The target is formate dehydrogenase from Gammaproteobacteria.

Target sequence: MRTAEQQLIHMVNQISENNQHGGFDKAAEITSVHLQKFWARSMKKDIVAYLASDGTELSEISKAAVKQL

Starting nanobody, numbered sequentially along its chain: QVQLVESGGGMVQPGGSLRLSCAASGFIFSYYAMAWVRRAPGKGPEWVSTIDADGETTYYADSVKGRFTISRDNAKNTLYLQMNSLKPEDTALYYCARFLGFLPGPGGVLFDYWGQGTQVTVSS

Computed backbone of the complex, before any changes:
Amino acid sequence: MRTAEQQLIHMVNQISENNQHGGFDKAAEITSVHLQKFWARSMKKDIVAYLASDGTELSEISKAAVKQL
Amino acid sequence: QVQLVESGGGMVQPGGSLRLSCAASGFIFSYYAMAWVRRAPGKGPEWVSTIDADGETTYYADSVKGRFTISRDNAKNTLYLQMNSLKPEDTALYYCARFLGFLPGPGGVLFDYWGQGTQVTVSS
């Protein structure tokens, strides 16, 4: 069972993986736009906090996307 | 164990209205943007509308803008589509989908789960 934090990590990694064909920078941009448009404010706050404290389970594309929030 | 169950379809005359519902279970509904996608006879899937996770921002295909309204009730784990001013070209099987984003390329929509659909038929 995933915790709430683990669920957010899983979701952003899934989005970034599905967009990786366009290359790193484009995948990170598309992923960040998705989070901005479709995630609740609290989810964005929580994933940003996770990156700032640990971040190790985020893929490199996902880290780049979260930094653009 | 993700389940999405659509209901509320039926037969209506042009100009009529229907309200579709989608009951969601097996996941944290309030974490996901949700979409309606439709499949008309002999055609591929067409994205209709998307609503963000908290229900504050909505998006519509041009063909339905001004006539359809997407909404959600996160306390009831339910997605809705209010369809007004229905036209024969709205005839389709309507699916509730758990939206994961747009893919590169024309019409690319990423979703991982969808229901069995509810039929909407608009004819005189």

All structures and binding changes described here are computed predictions, not laboratory measurements.

Does the CDR3 mutation F99M raise, lower, or preserve binding to the target?

Prediction: It lowers it, so the starting design remains the reference, the best design so far. The binder's F99 rests against the target's H34 and F38, whereas the methionine mutant has no reliably modelled position on the target. A flat ring probably suits these aromatic neighbours better than a flexible chain.

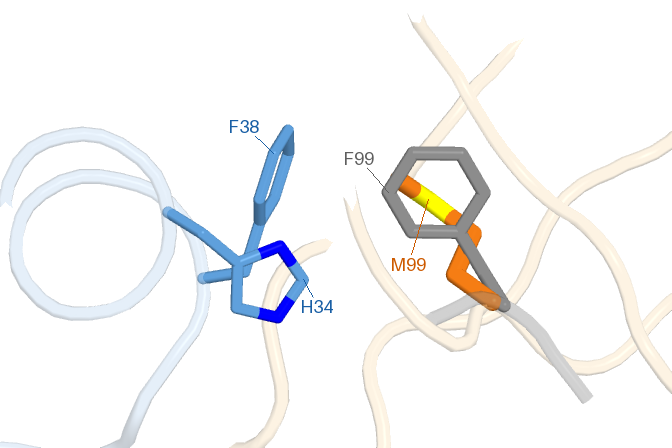
F99M beside target H34 and F38, with the old side chain in gray, the new one in orange and target residues in blue. Throughout, dashed lines are the polar contacts of just the one model drawn; the discussion ignores those that don't recur across predictions.

Is this binder improved by L100Y, in CDR3?

Prediction: It appears not; binding worsens. In the reference, L100 lies against target Q14, and its backbone hydrogen-bonds to target H34. With tyrosine, the arrangement of the complex becomes uncertain. The larger side chain may be hard to accommodate while keeping that backbone in place.

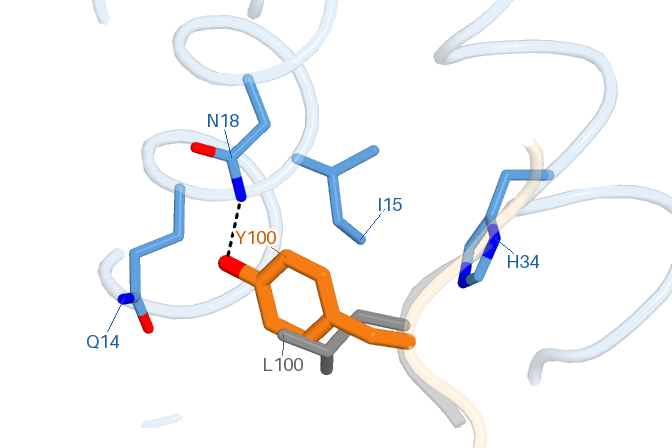
L100Y with target Q14, I15, N18 and H34.

Claim: the CDR3 mutant D112E and the reference bind the target about equally. True or false?

Prediction: False; the mutant binds worse. The binder's D112 only grazes target Q14, and glutamate keeps its charge while adding a methylene group. Even so, the mutant cannot be placed with confidence. So faint a contact does not explain the loss.

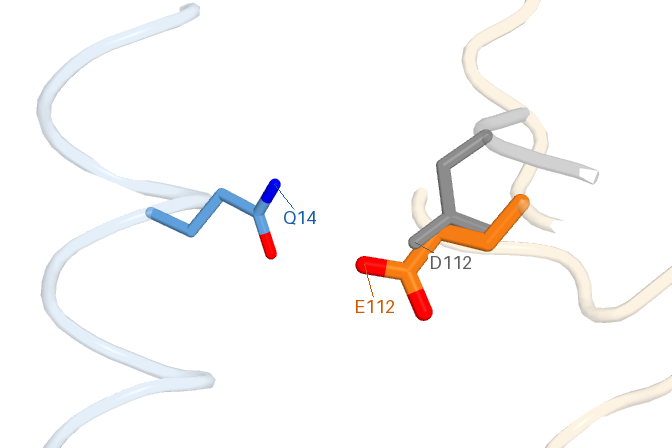
D112E next to target Q14.

Does D54W, in CDR2, strengthen binding, weaken it, or leave it unchanged?

Prediction: It weakens it. The binder's D54 sits against A40 in a target loop, and no dependable binding arrangement emerges with tryptophan. The mutation both removes a negative charge and adds a bulky ring system, either of which could be unwelcome beside this loop.

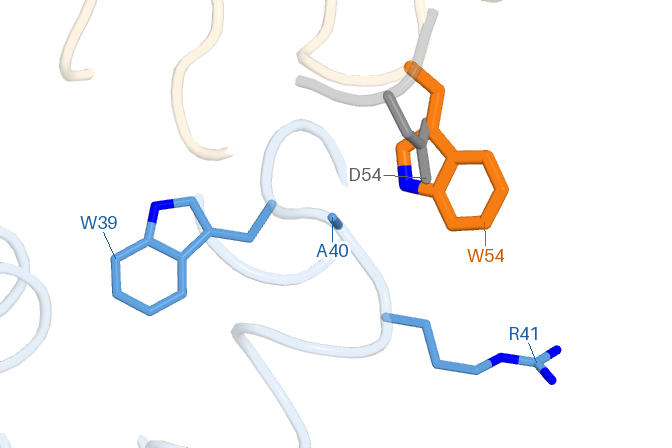
D54W alongside target W39, A40 and R41.

Is the binder improved by combining Y31T in CDR1, D54H in CDR2 and F102S in CDR3?

Prediction: It appears not; binding weakens. In the reference, Y31 covers target Q7, L8, M11 and M43, while D54 meets target A40 and F102 meets target F38. The mutant's placement is uncertain. Trading aromatic rings for small polar groups plausibly costs hydrophobic packing, but no single mutation can be blamed.

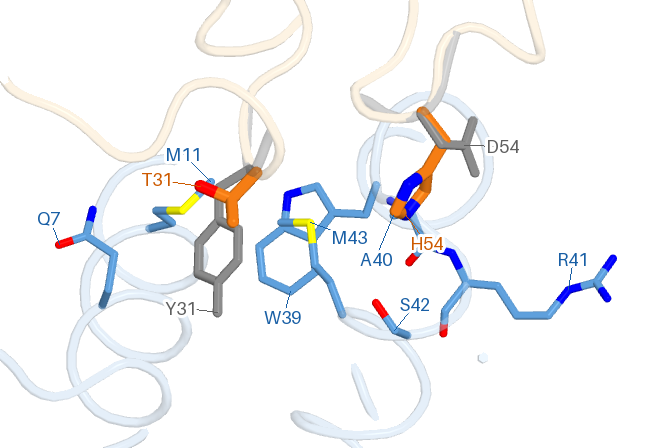
Y31T and D54H, overlaid on the reference pose, near target Q7, M11, A40 and M43.

Claim: the CDR3 mutant L110N binds about as well as the reference. True or false?

Prediction: False; the mutant binds better and becomes the reference. Leucine packs against N18 on a target helix, while asparagine only brushes it. Elsewhere, the binder's E56 gains a salt bridge to target R41. The benefit may come from that charge pair, or from taking a hydrophobic group away from a polar target residue.

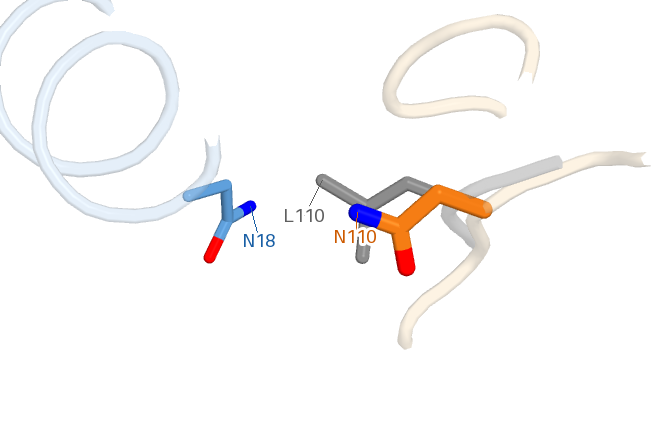
L110N beside target N18.

Do Y31L in CDR1, E56Y in CDR2 and N110Y in CDR3 together raise, lower, or preserve binding?

Prediction: They lower it sharply. The binder gives up the Y31 ring that lies on the target patch around L8 and M11, along with the E56 charge that pairs with target R41. It also gains bulk where N110 skims target N18. No trustworthy complex results, and the mutations' effects cannot be separated.

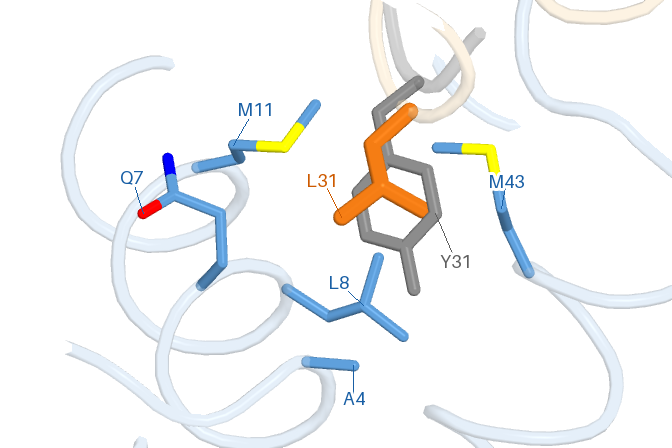
Y31L among target A4, Q7, L8, M11 and M43.

Is this binder improved by D54E, in CDR2?

Prediction: It appears so, and E54 joins N110 in the reference. Glutamate rests on target A40 just as aspartate does, keeping the negative charge on a longer chain. The extra reach may suit this loop, though the contacts do not account for the gain. The salt bridge from binder E56 to target R41 actually disappears, so a design can improve without it.

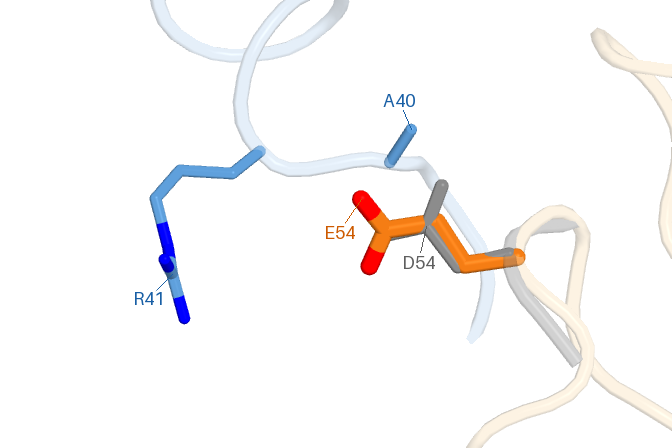
D54E with target A40 and R41.

Claim: G101L, in CDR3, leaves binding about where it is. True or false?

Prediction: False; the mutant binds far worse. The binder's G101 makes only glancing contact with target H34, yet leucine leaves the complex without a convincing arrangement. Glycine takes little room and permits backbone angles that other residues disfavor, and this loop may need either property.

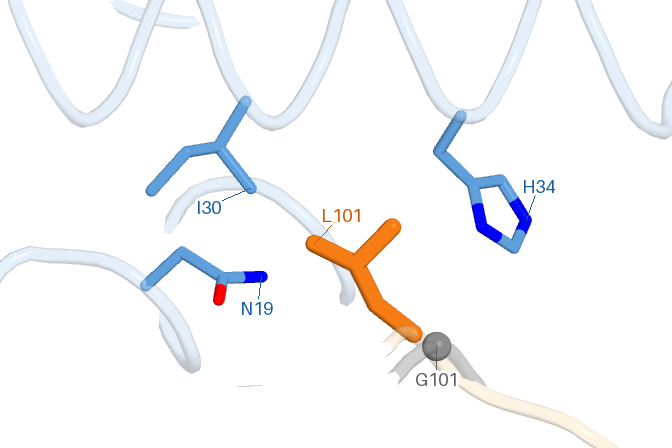
G101L near target N19, I30 and H34.

Does binding rise, fall, or hold with E56D in CDR2 plus N110L and F111A in CDR3?

Prediction: It falls. Binder positions 56 and 111 have no consistent target contact before or after. The restored L110 packs against target N18 again and binder L100 picks up target I15, while binder F102 loses target F38. The decline agrees with the earlier advantage of asparagine over leucine at 110, although the other mutations may contribute.

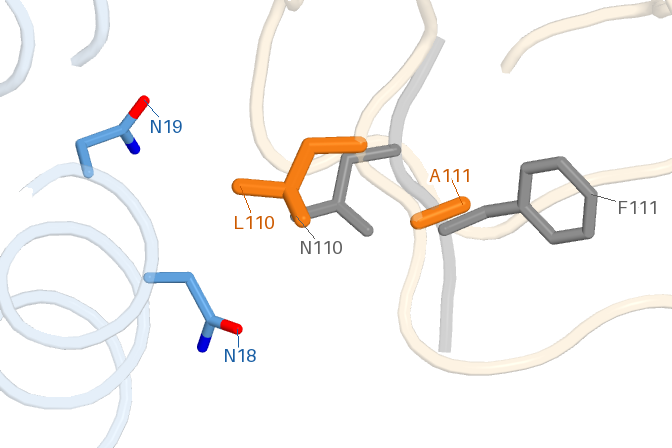
N110L and F111A with target N18 and N19.

Does Y31R, in CDR1, make this a better binder?

Prediction: It appears not; binding becomes much worse. The reference's Y31 lies across target Q7, L8, M11 and M43, a largely hydrophobic helical surface. The arginine mutant cannot be positioned reliably. A flexible, charged side chain is probably a poor substitute for a ring against leucine and methionine.

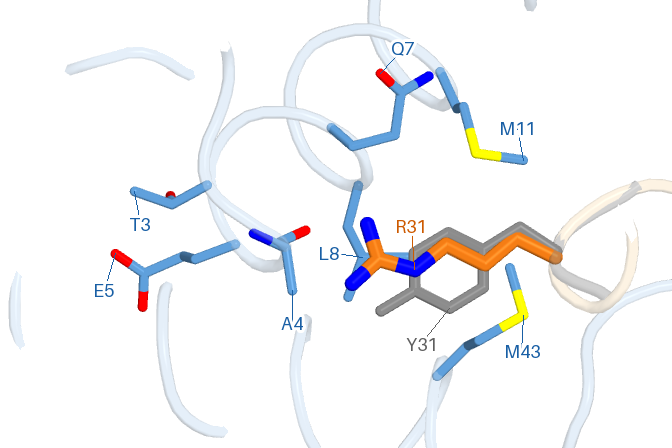
Y31R, overlaid on the reference pose, with target residues including Q7, L8, M11 and M43.

Claim: a mutant with E54I in CDR2 and L100W and G101R in CDR3 binds about as well as the reference. True or false?

Prediction: False; it binds far worse. In the reference, these positions meet target A40, Q14 and H34, but the mutant's contacts are too uncertain to describe. Enlarging either 100 or 101 is already unfavorable in single mutants, so crowding in CDR3 is plausible. Losing the acid at 54 may also matter.

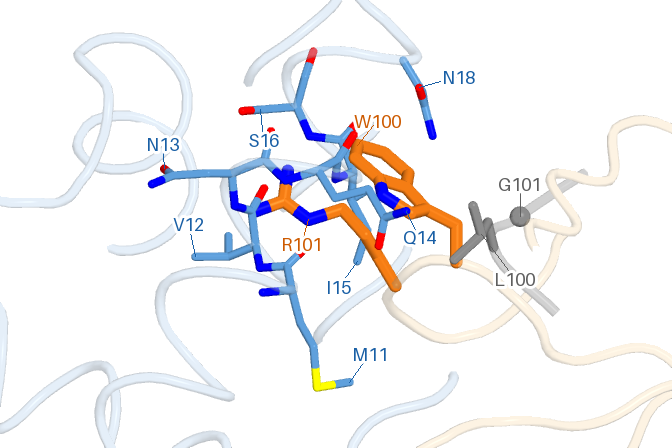
L100W and G101R, overlaid on the reference pose, near target M11, Q14, I15 and N18.

Do Y31F in CDR1, D52H in CDR2 and F111A in CDR3 together raise, lower, or preserve binding?

Prediction: They raise it greatly, and all are carried into the reference. The binder's F31 keeps tyrosine's contacts with target Q7, L8, M11 and M43 and adds A4; a ring without a hydroxyl may better suit this mostly nonpolar patch. Binder H52 keeps aspartate's contact with target F38, and also packs against target W39 and hydrogen-bonds to its backbone.

Binder position 111 still has no lasting target contact. Meanwhile, binder I28 loses its contact with target Q7, and binder F102 with target F38. The new interactions at 31 and 52 are reasonable explanations for the gain, but neither mutation is tested alone.

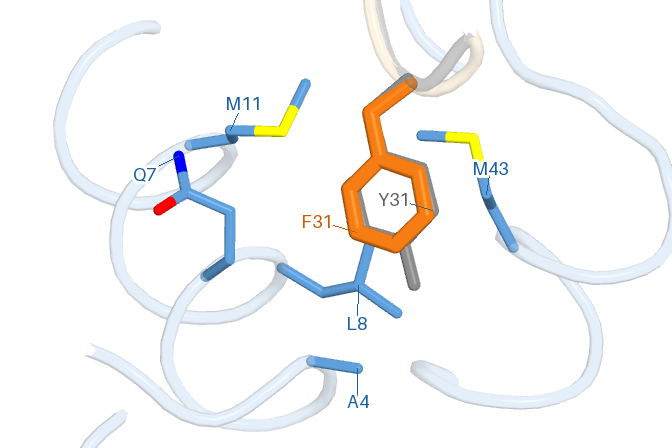
Y31F among target A4, Q7, L8, M11 and M43.

Is this binder improved by N110H, in CDR3?

Prediction: It appears not; binding worsens. Where N110 hardly reaches target N18, histidine packs against it and forms a hydrogen bond, and binder L100 gains contact with target I15. These additions do not explain the decline. As with leucine at 110, closer contact with target N18 accompanies a poorer prediction.

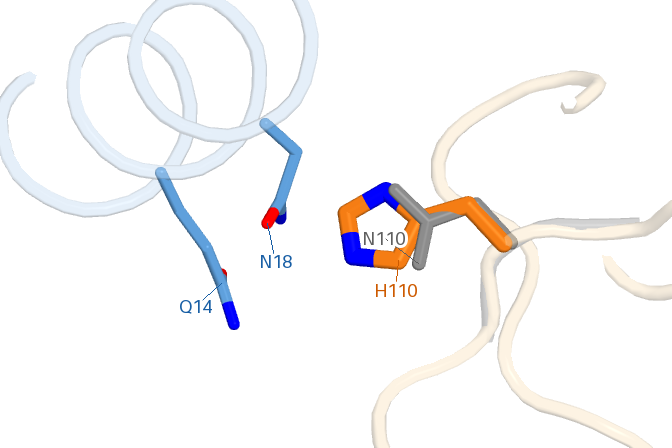
N110H beside target Q14 and N18.

Claim: the CDR3 mutant F99Y and the reference bind the target about equally. True or false?

Prediction: False; the mutant binds much worse. Tyrosine lies against target H34 and F38 just as phenylalanine does, so the contacts alone give no reason. The added hydroxyl may be shielded from water without finding a hydrogen-bond partner. Together with F99M, this suggests a preference for a nonpolar ring.

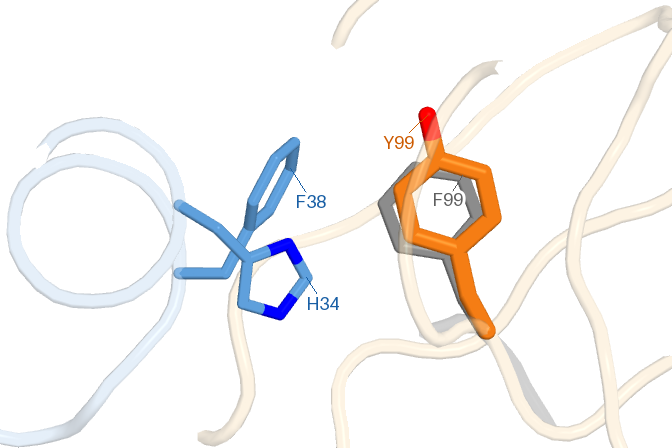
F99Y with target H34 and F38.

Does binding rise, fall, or hold with H52W in CDR2 plus L100S and D112L in CDR3?

Prediction: It falls steeply. In the reference, H52 engages target F38 and W39, L100 packs against target Q14, and D112 now hydrogen-bonds to that same glutamine. The mutant has no well-defined placement. Tryptophan may crowd the target loop, serine offers less packing surface, and leucine's side chain cannot hydrogen-bond, but their separate costs are unknown.

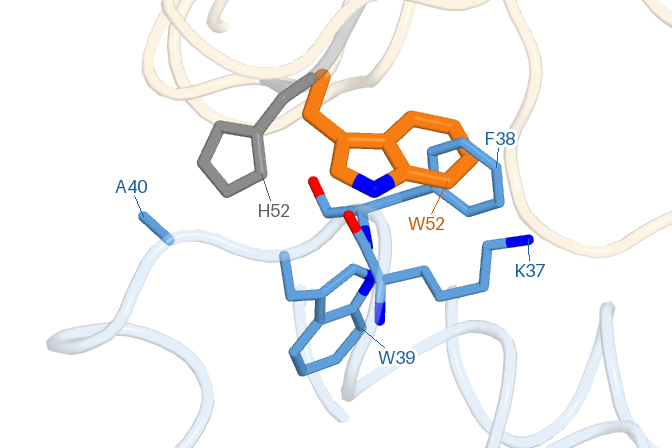
H52W, overlaid on the reference pose, with target K37, F38, W39 and A40.

The best design overall carries Y31F, D52H, D54E, L110N and F111A. It is predicted to bind far better than the starting nanobody, and its interface is modelled with confidence.

Final sequence: QVQLVESGGGMVQPGGSLRLSCAASGFIFSFYAMAWVRRAPGKGPEWVSTIHAEGETTYYADSVKGRFTISRDNAKNTLYLQMNSLKPEDTALYYCARFLGFLPGPGGVNADYWGQGTQVTVSS

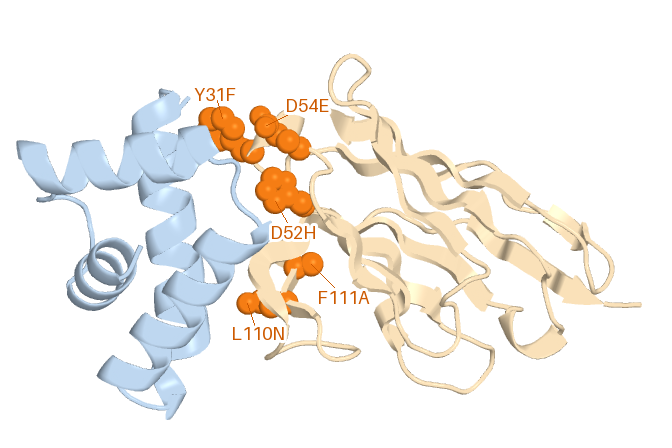
The whole final complex, with the target in pale blue, the binder in pale orange and side chains that differ from the start as orange spheres.

What does this target want from a binder?

The predictions favor a close fit around target F38. The binder's A33, T50, H52, Y59 and F99 pack against it, and A53 pairs with it backbone to backbone. At binder position 99, phenylalanine is preferred over both methionine and tyrosine. At 52, the best design has a histidine that also reaches the backbone of target W39.

On the target patch formed by A4, Q7, L8, M11 and M43, the predictions favor an aromatic ring at binder position 31 and strongly disfavor arginine. The neighbouring binder Y32 adds a hydrogen bond to target Q7. Beside target A40, glutamate is the best residue tried at binder position 54. Binder E56 pairs with target R41 in the final model, although that salt bridge comes and goes.

In CDR3, the favored residues are leucine at 100, against target Q14 and with its backbone bonded to target H34, glycine at 101, and the shorter acid, aspartate, at 112. Added bulk at 100 or 101 is best avoided. At 110, a small polar asparagine that scarcely meets target N18 is predicted to serve better than side chains that press against it.